# Changes to a minibinder against a Leptospira tipperaryensis permease

Target, a permease from Leptospira tipperaryensis (possibly one domain of it): MIVYGILLLLDIDRVAARSAASSAIIRERVAFGFDRLEFINTDYEALYFKNANGADIYLYPGFAVIKELKRDEFGIIDLRDIVIEHRALHFLEQEYLPKDSPIVDKTWTYVNKNGSPDRRFKENPEIPILLYHEIYLRSKSGLNEAFSFSNPEVGKKFCESLSNYLSVIGKLNWSLDDKVN

Starting binder: MSKMKTFKSAKELLEYIKKVFSDDEIKKKLIKALLSLAKDIVEILKKYNGGDVNLEFPRPQSFSFDFTIN

A model of the two together, with the target as the first chain:
């Protein structure tokens, strides 16, 4: 399974571009799994999304720690403030084909308006359309992250399990604000 | 809009977390819910990774905060 971090900094006009959607987004392969911050000694490894070009995200009880890669700086987010959106994604894959992603259709690099291959192009390779699962994590405190999972069943189960967790903790009365000041 | 609370060092972050997580009943409920999430993720990853998902993830099913500063 491959997990991609999606950079949300680009507003790309996909209607004006006839070639496929994978070249219309910026994404990076991210580590997804369980790890710990070296200075937090717990019986539990945090679920994390590790990104070499952005911020590492570590899920702890009731909060996420955001570790900036370019700065020696840490952020904390109350998980009760996170909104999750997720969907199935039909992705035009022009790079490596993940083994665990279903192929649901195909297209071409250059197509006519009716979807047939544009025969005016001698070099017009086929592009497989893969089924991924996409998640958005947003908060008022500044979290704005998107990920896609090459395995849609794993991605969907993660999103459902995380949503259930957020629902459970949303009923608890606690604060990240420092009351000692 | 609220802003993300940030810290310039791991020490400052840990001191903040220790203050926030002083209520043992809240910690127990948060930990119980987090272990349930972790179990669901391990089960689905085990299904798709050939059955031998990393056992260091299901370390003791209890979770305690013991924050150490280097």
């Amino acid at each position: 399974m491959i997990v991609y971090g999606i950079l949300l900094l680009l507003d790309i006009d996909r209607v004006a571009a006839r070639s496929a959607a994978s070249s219309a987004i910026i994404r990076e392969r991210v580590a997804f799994g369980f790890d710990r911050l070296e200075f937090i000694n717990t019986d539990y490894e945090a679920l994390y999304f590790k990104n070499a070009n952005g911020a590492d995200i570590y899920l702890y009880p009731g909060f996420a720690v955001i570790k900036e890669l370019k700065r020696d700086e840490f952020g904390i987010i109350d998980l009760r403030d996170i909104v999750i959106e997720h969907r199935a994604l039909h992705f035009l894959e022009q790079e490596y084909l993940p083994k665990d992603s279903p192929i649901v259709d195909k297209t071409w690099t250059y197509v006519n308006k009716n979807g047939s291959p544009d025969r005016r192009f001698k070099e017009n390779p086929e592009i497989p359309i893969l089924l991924y699962h996409e998640i958005y994590l947003r908060s008022k405190s500044g979290l704005n992250e998107a990920f896609s999972f090459s395995n849609p069943e794993v991605g969907k189960k993660f999103c459902e399990s995380l949503s259930n967790y957020l629902s459970v903790i949303g009923k608890l009365n606690w604060s990240l604000d420092d009351k000692v000041n | 809009m609220s802003k993300m609370k940030t810290f310039k060092s791991a020490k400052e972050l840990l001191e903040y977390i220790k203050k926030v997580f002083s209520d043992d009943e809240i910690k127990k409920k948060l930990i119980k819910a987090l272990l349930s999430l972790a179990k669901d993720i391990v089960e689905i990853l085990k299904k798709y990774n050939g059955g031998d998902v990393n056992l260091e993830f299901p370390r003791p099913q209890s979770f305690s905060f013991d924050f150490t500063i280097n």

Every structure and binding outcome here came from prediction, and none from measurement.

Step 1. K19L replaced a lysine in the binder's first helix that only grazed target V180. The variant ranked about level with the starting binder, which remained the working design. The leucine found no lasting partner, so its hydrophobic surface probably had little to bury against.

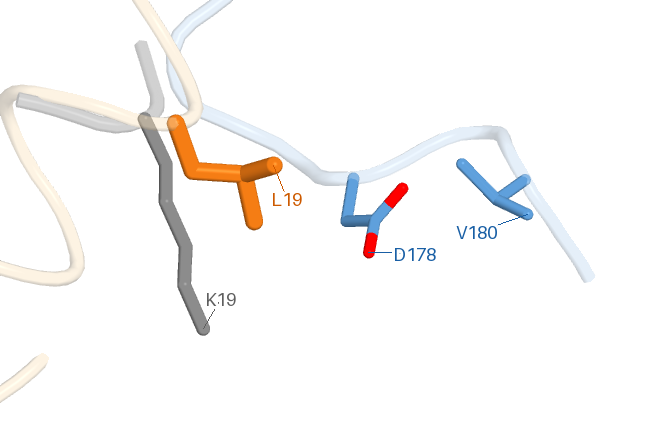
K19L near target D178 and V180, with the old side chain in gray, the new one in orange and target residues in blue. Dashes in these pictures mark polar contacts in a single prediction; the text counts only contacts that most of the models share.

Step 2. A10L enlarged a first-helix alanine that rested against target F39, and E56Q neutralized a loop residue with no stable target contact. The pair ranked worse and was dropped. The binder could not be placed reliably on the target. Crowding near target F39 was a possible cause, but the two changes were not separated.

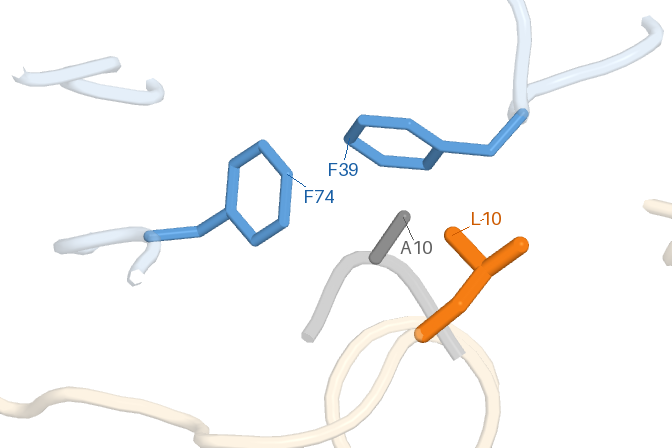
A10L beside target F39 and F74.

Step 3. S2G, K3E and R59I altered loop residues that lay lightly against the target, the first two around S141 and the last at D43. L14H replaced a first-helix leucine packed against target F39 and I40. Predicted affinity fell, and none was kept. No dependable bound structure emerged. A polar histidine may have suited that hydrophobic patch poorly, though any of the four could have contributed.

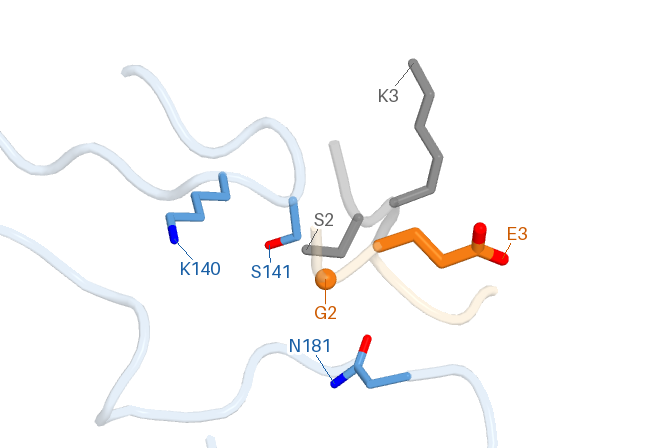
S2G and K3E near target K140, S141 and N181.

Step 4. K8S removed a loop lysine's salt bridge to target E73, and V20K replaced a first-helix valine lying on target L176. In the binder's strand, D66E altered a residue hydrogen-bonded through its backbone to target N41, and T68K one that brushed target F39 and N41. The ranking hardly moved, and the working design stood. Binder K20 still touched target L176, hydrogen-bonded to its backbone and formed a salt bridge with target D178. Binder E66 kept the backbone bond, and K68 leaned on target N41. The new salt bridge may simply have offset the lost one.

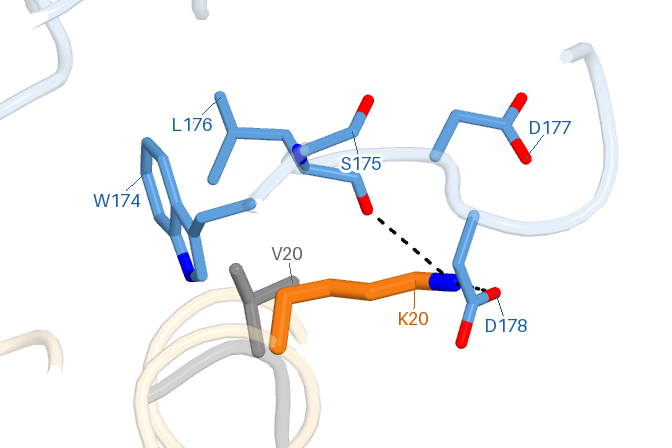
V20K with target W174 through D178.

Step 5. In the first helix, Y16F removed the hydroxyl from a tyrosine that contacted target I76 and L176 and hydrogen-bonded to the D177 backbone, while V20L enlarged another partner of L176. L37I reshaped a second-helix residue set against target S161, L162 and Y165, and F65Y added a hydroxyl to a strand residue on target P61 and F63. The set gave a predicted loss and was discarded. The modelled placement was too uncertain to show which change mattered.

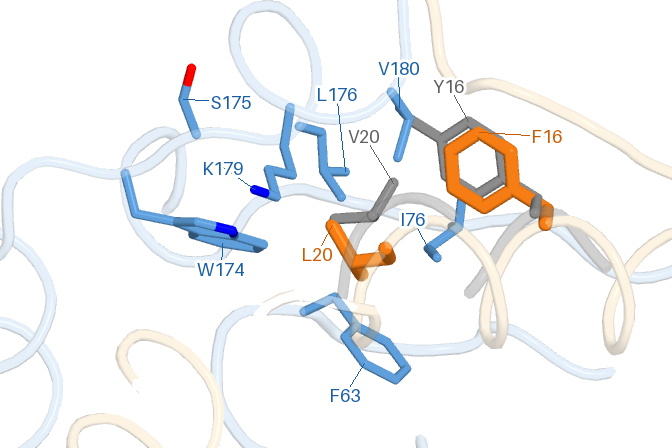
Y16F and V20L near target F63, I76, W174 and L176.

Step 6. F21Y added a hydroxyl to the ring between the binder's helices that sat against target F63 and W174. Predicted binding was essentially unchanged, so F21 stayed. The tyrosine kept both contacts and hydrogen-bonded to the backbone of target P61, but binder Y16 lost its hold on target L176 and D177, perhaps cancelling any benefit.

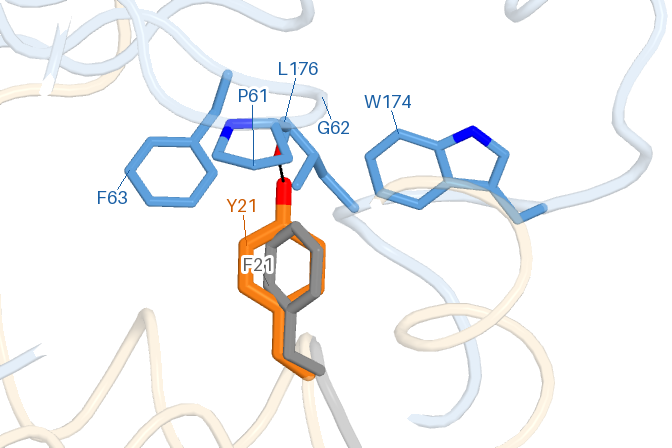
F21Y among target P61, F63 and W174.

Step 7. L30V shortened a second-helix leucine nestled among target P61, G62, I169, L172 and W174. It came with A10G at the target F39 contact, F57I at a loop contact with target F34, and E56N at a position with no regular partner. The combination ranked worse and was set aside, with no trustworthy model of the complex. Valine may have underfilled the leucine's pocket, but that change was not tested alone.

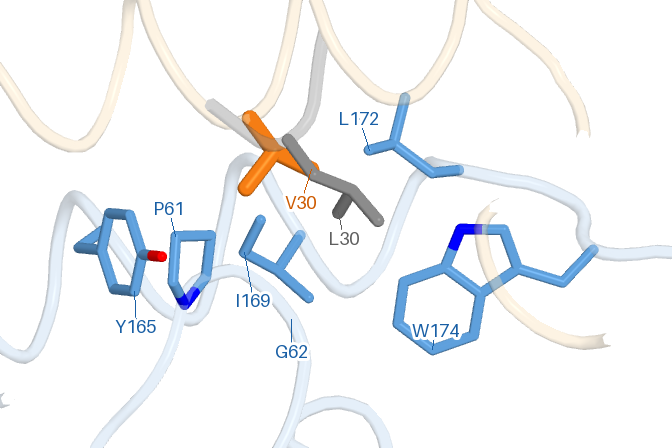
L30V among target P61, G62, I169, L172 and W174.

Step 8. L13R replaced a first-helix leucine surrounded by target F39, V65, F74 and I76. I41M replaced a second-helix isoleucine lying against target F34, L47 and F158. Together they were predicted to diminish binding and were not kept. The binder's position became uncertain. Placing a charge among hydrophobic residues was a plausible cost, although the more flexible methionine could also have played a part.

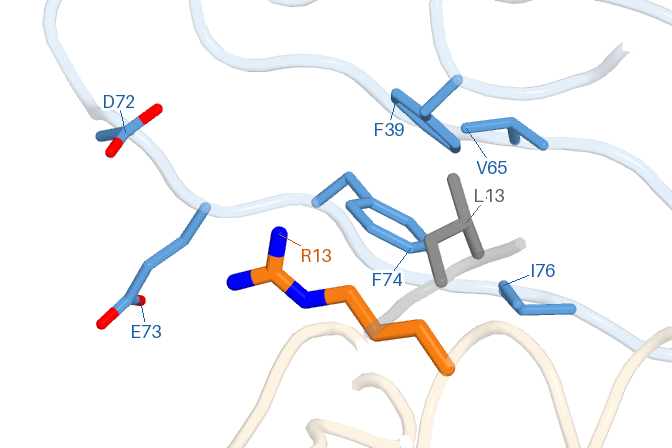
L13R among target F39, V65, F74 and I76.

Step 9. L34F put an aromatic ring in the second helix, where leucine had touched target Y44, P61 and Y165. Predicted affinity rose sharply, and this became the working design. The phenylalanine retained target P61 and Y165 and reached L59 and Y60, while binder A38 settled against the target's own F34. The larger, flat side chain probably filled this hydrophobic site more completely and helped seat the helix.

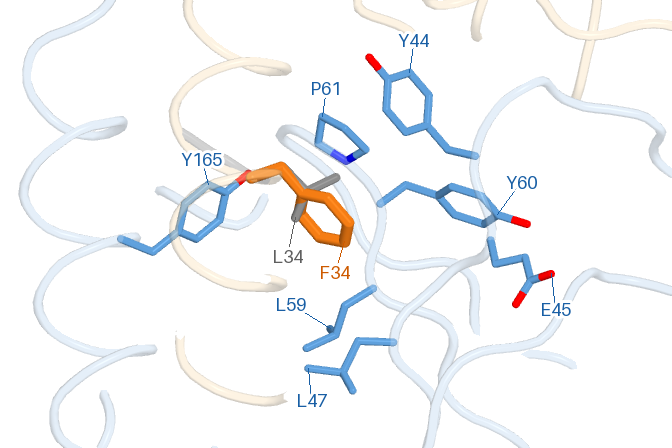
L34F among target Y44, L59, Y60, P61 and Y165.

Step 10. G50K and L55Y changed loop residues with no persistent target contact. F63T and D66G changed a loop residue and a strand residue that by now only skimmed the target, the former at Y44 and the latter at N41 and T42. The result was a predicted gain, and all four were carried forward. Binder Y55 packed against target F32, while the other three had no regular partners. Binder F34 traded target L59 for E45 and A46, and binder L14 and F57 left target I40 and F34, respectively. The new aromatic contact may have helped, but its share could not be isolated.

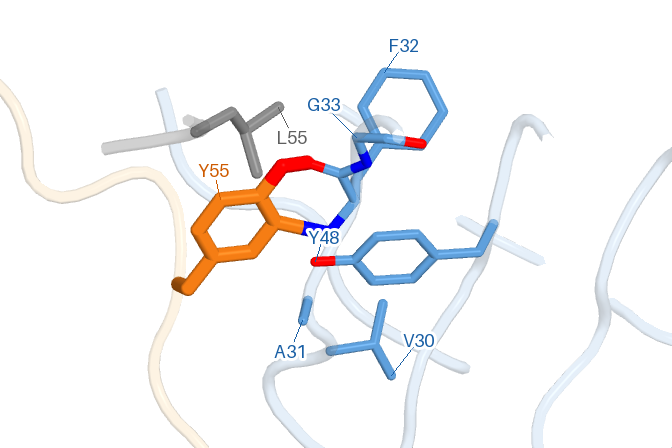
L55Y near target F32, G33 and Y48, with the old binder laid onto the new pose.

Step 11. I41E put a carboxylate where the second helix met target F34, L47 and F158. It ranked far worse, and I41 stayed. No reliable bound arrangement was found, probably because glutamate would have had to shed its water among nonpolar side chains that could not balance its charge.

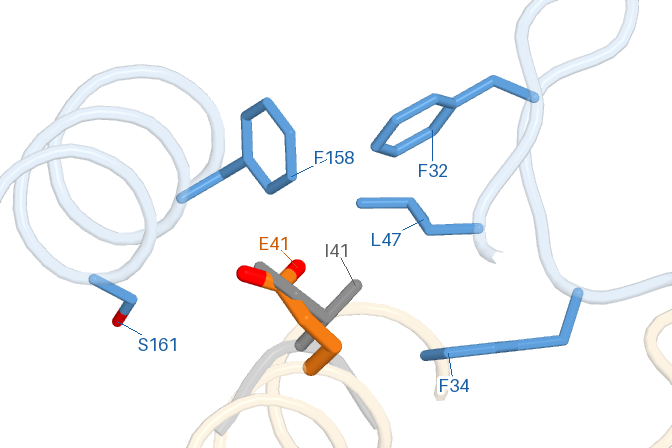
I41E among target F32, F34, L47 and F158.

Step 12. A10G removed the methyl group that now lay against target F39 and F74. The ranking was about the same, and the working design kept alanine. Glycine made only faint contact with those rings. Elsewhere, binder E56 gained hydrogen bonds to target F32 and Y48, and binder R59 a salt bridge to target D35. Either the methyl contributed little or these distant contacts made up for it.

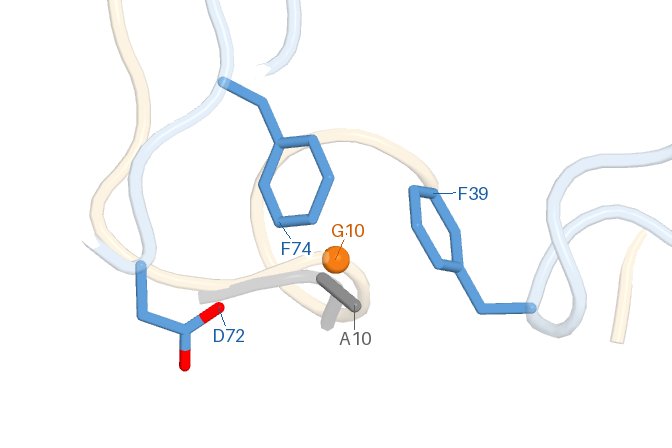
A10G beside target F39, D72 and F74.

Step 13. I26L moved the side-chain branch of a second-helix residue touching target W174, and F65I replaced a strand residue that no longer held any target contact. The pair was predicted to boost binding and entered the working design. Binder L26 reached target L172 as well as W174, whereas I65 remained without a partner. Binder Y16 and D40 gained packing against target D177 and K157, respectively, and binder F21 lost target L176. A closer fit of the leucine was plausible, but neither change was tried alone.

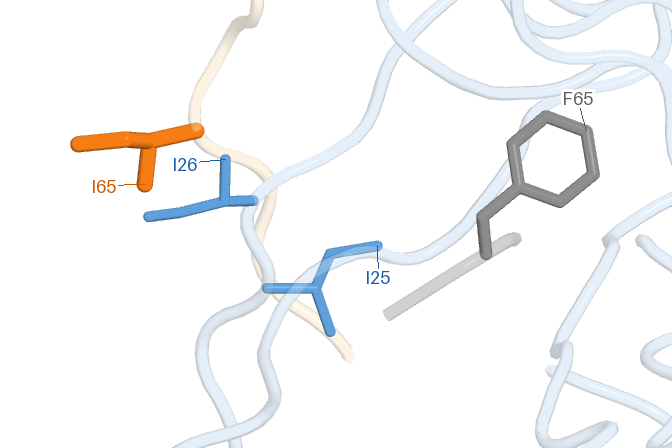
F65I with target I25 and I26, the old binder overlaid on the new pose.

Step 14. T6F enlarged a loop residue in glancing contact with target F74 and G75. I41E charged the position now enclosed by target F32, F34, L47 and F158. Predicted affinity fell steeply, and both were dropped. The complex could not be modelled with confidence. Given step 11, the glutamate could have accounted for the loss, leaving the effect of T6F unknown.

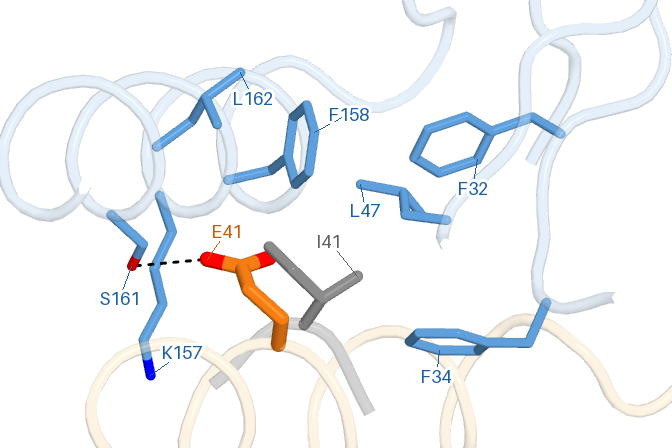
I41E with target F32, F34, L47, F158 and L162.

Step 15. I41E, in the same hydrophobic cluster, was paired with T63Y at a binder loop position lacking a stable contact. This gave a large predicted loss and was not adopted. The binder again had no well-defined placement, suggesting that the added ring could not compensate for a charge at position 41.

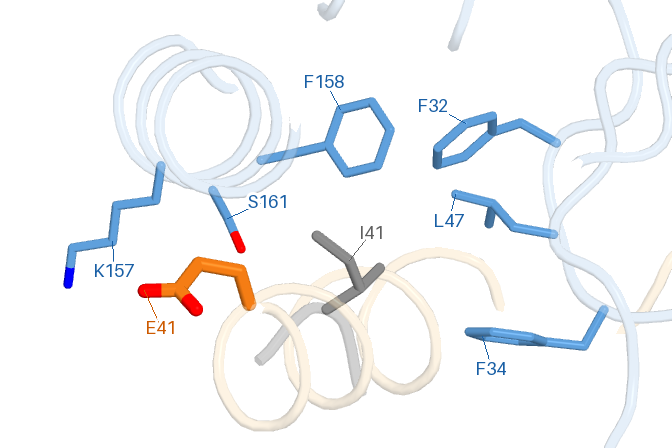
I41E near target F32, F34, L47, K157 and F158.

Step 16. I41E alone replaced the isoleucine held among target F32, F34, L47 and F158. It ranked far worse than the working design, which was retained. There was no credible pose to inspect, but the result showed that the glutamate needed no accompanying change to cause a large predicted loss in this design too.

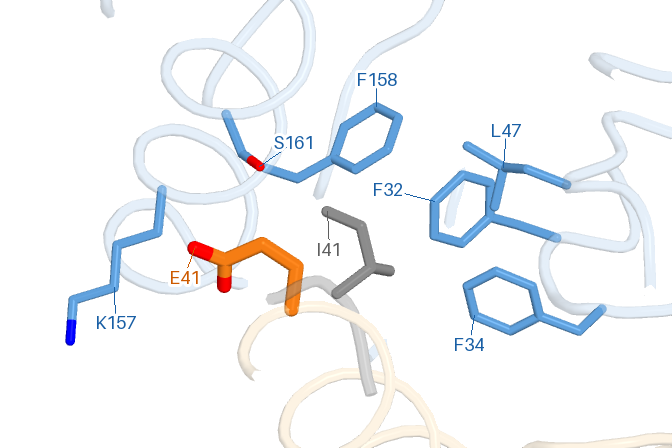
I41E beside target F32, F34, L47, F158 and S161.

Step 17. A10V put a branched side chain in place of the alanine against target F39 and F74. It ranked worse and was not kept. Valine touched the same rings, but binder L13 lost target V65 and I76, and binder Y16 lost target D177. New contacts from binder K8 to target E73 and binder T68 to target S22 apparently did not compensate. The extra bulk may have nudged the first helix away, consistent with the loss in step 2 and the tolerance of glycine in step 12.

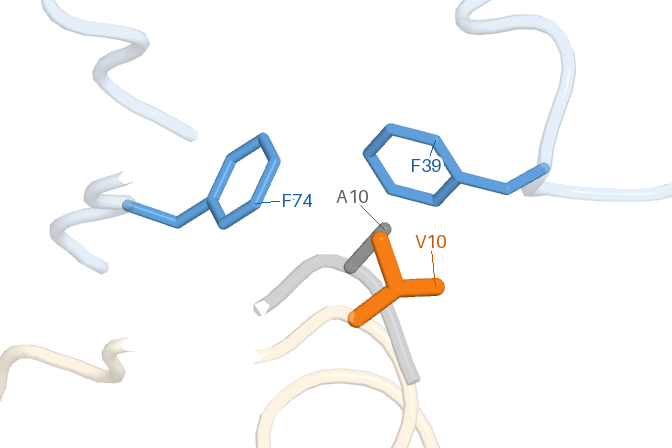
A10V beside target F39 and F74.

The best design overall was the working design from step 13. It carried I26L, L34F, G50K, L55Y, F63T, F65I and D66G, ranked far better than the start and had a confidently predicted interface.

Final binder: MSKMKTFKSAKELLEYIKKVFSDDELKKKLIKAFLSLAKDIVEILKKYNKGDVNYEFPRPQSTSIGFTIN

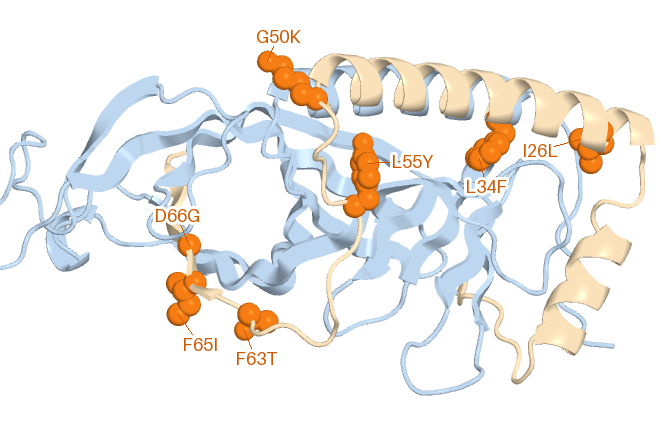
The final complex, with the target in pale blue, the binder in pale orange and side chains that differ from the start as orange spheres.

The predictions favored a binder whose second helix presented a long hydrophobic face to the target. The clearest preferences were phenylalanine at binder position 34, against target Y60, P61 and Y165, and a nonpolar residue such as isoleucine at 41, among target F32, F34, L47 and F158. Binder L30 and L37 extended that face, with D40 hydrogen-bonding to target S161. Leucine at 26, by target L172 and W174, and tyrosine at loop position 55, by target F32, were favored only as parts of combined changes.

Elsewhere, binder M4, K5 and F7 made backbone hydrogen bonds to the target, while the hydrophobic side chains of binder L13, Y16, I17 and F21 covered target F39, F63, F74, I76 and W174. Position 10 suited a residue no larger than alanine. The predictions weighed most heavily against glutamate at 41 and, less conclusively, against charged or polar residues at 13 and 14 or a shorter side chain at 30. Variants adding polar contacts at 20 or 21 brought no net predicted gain.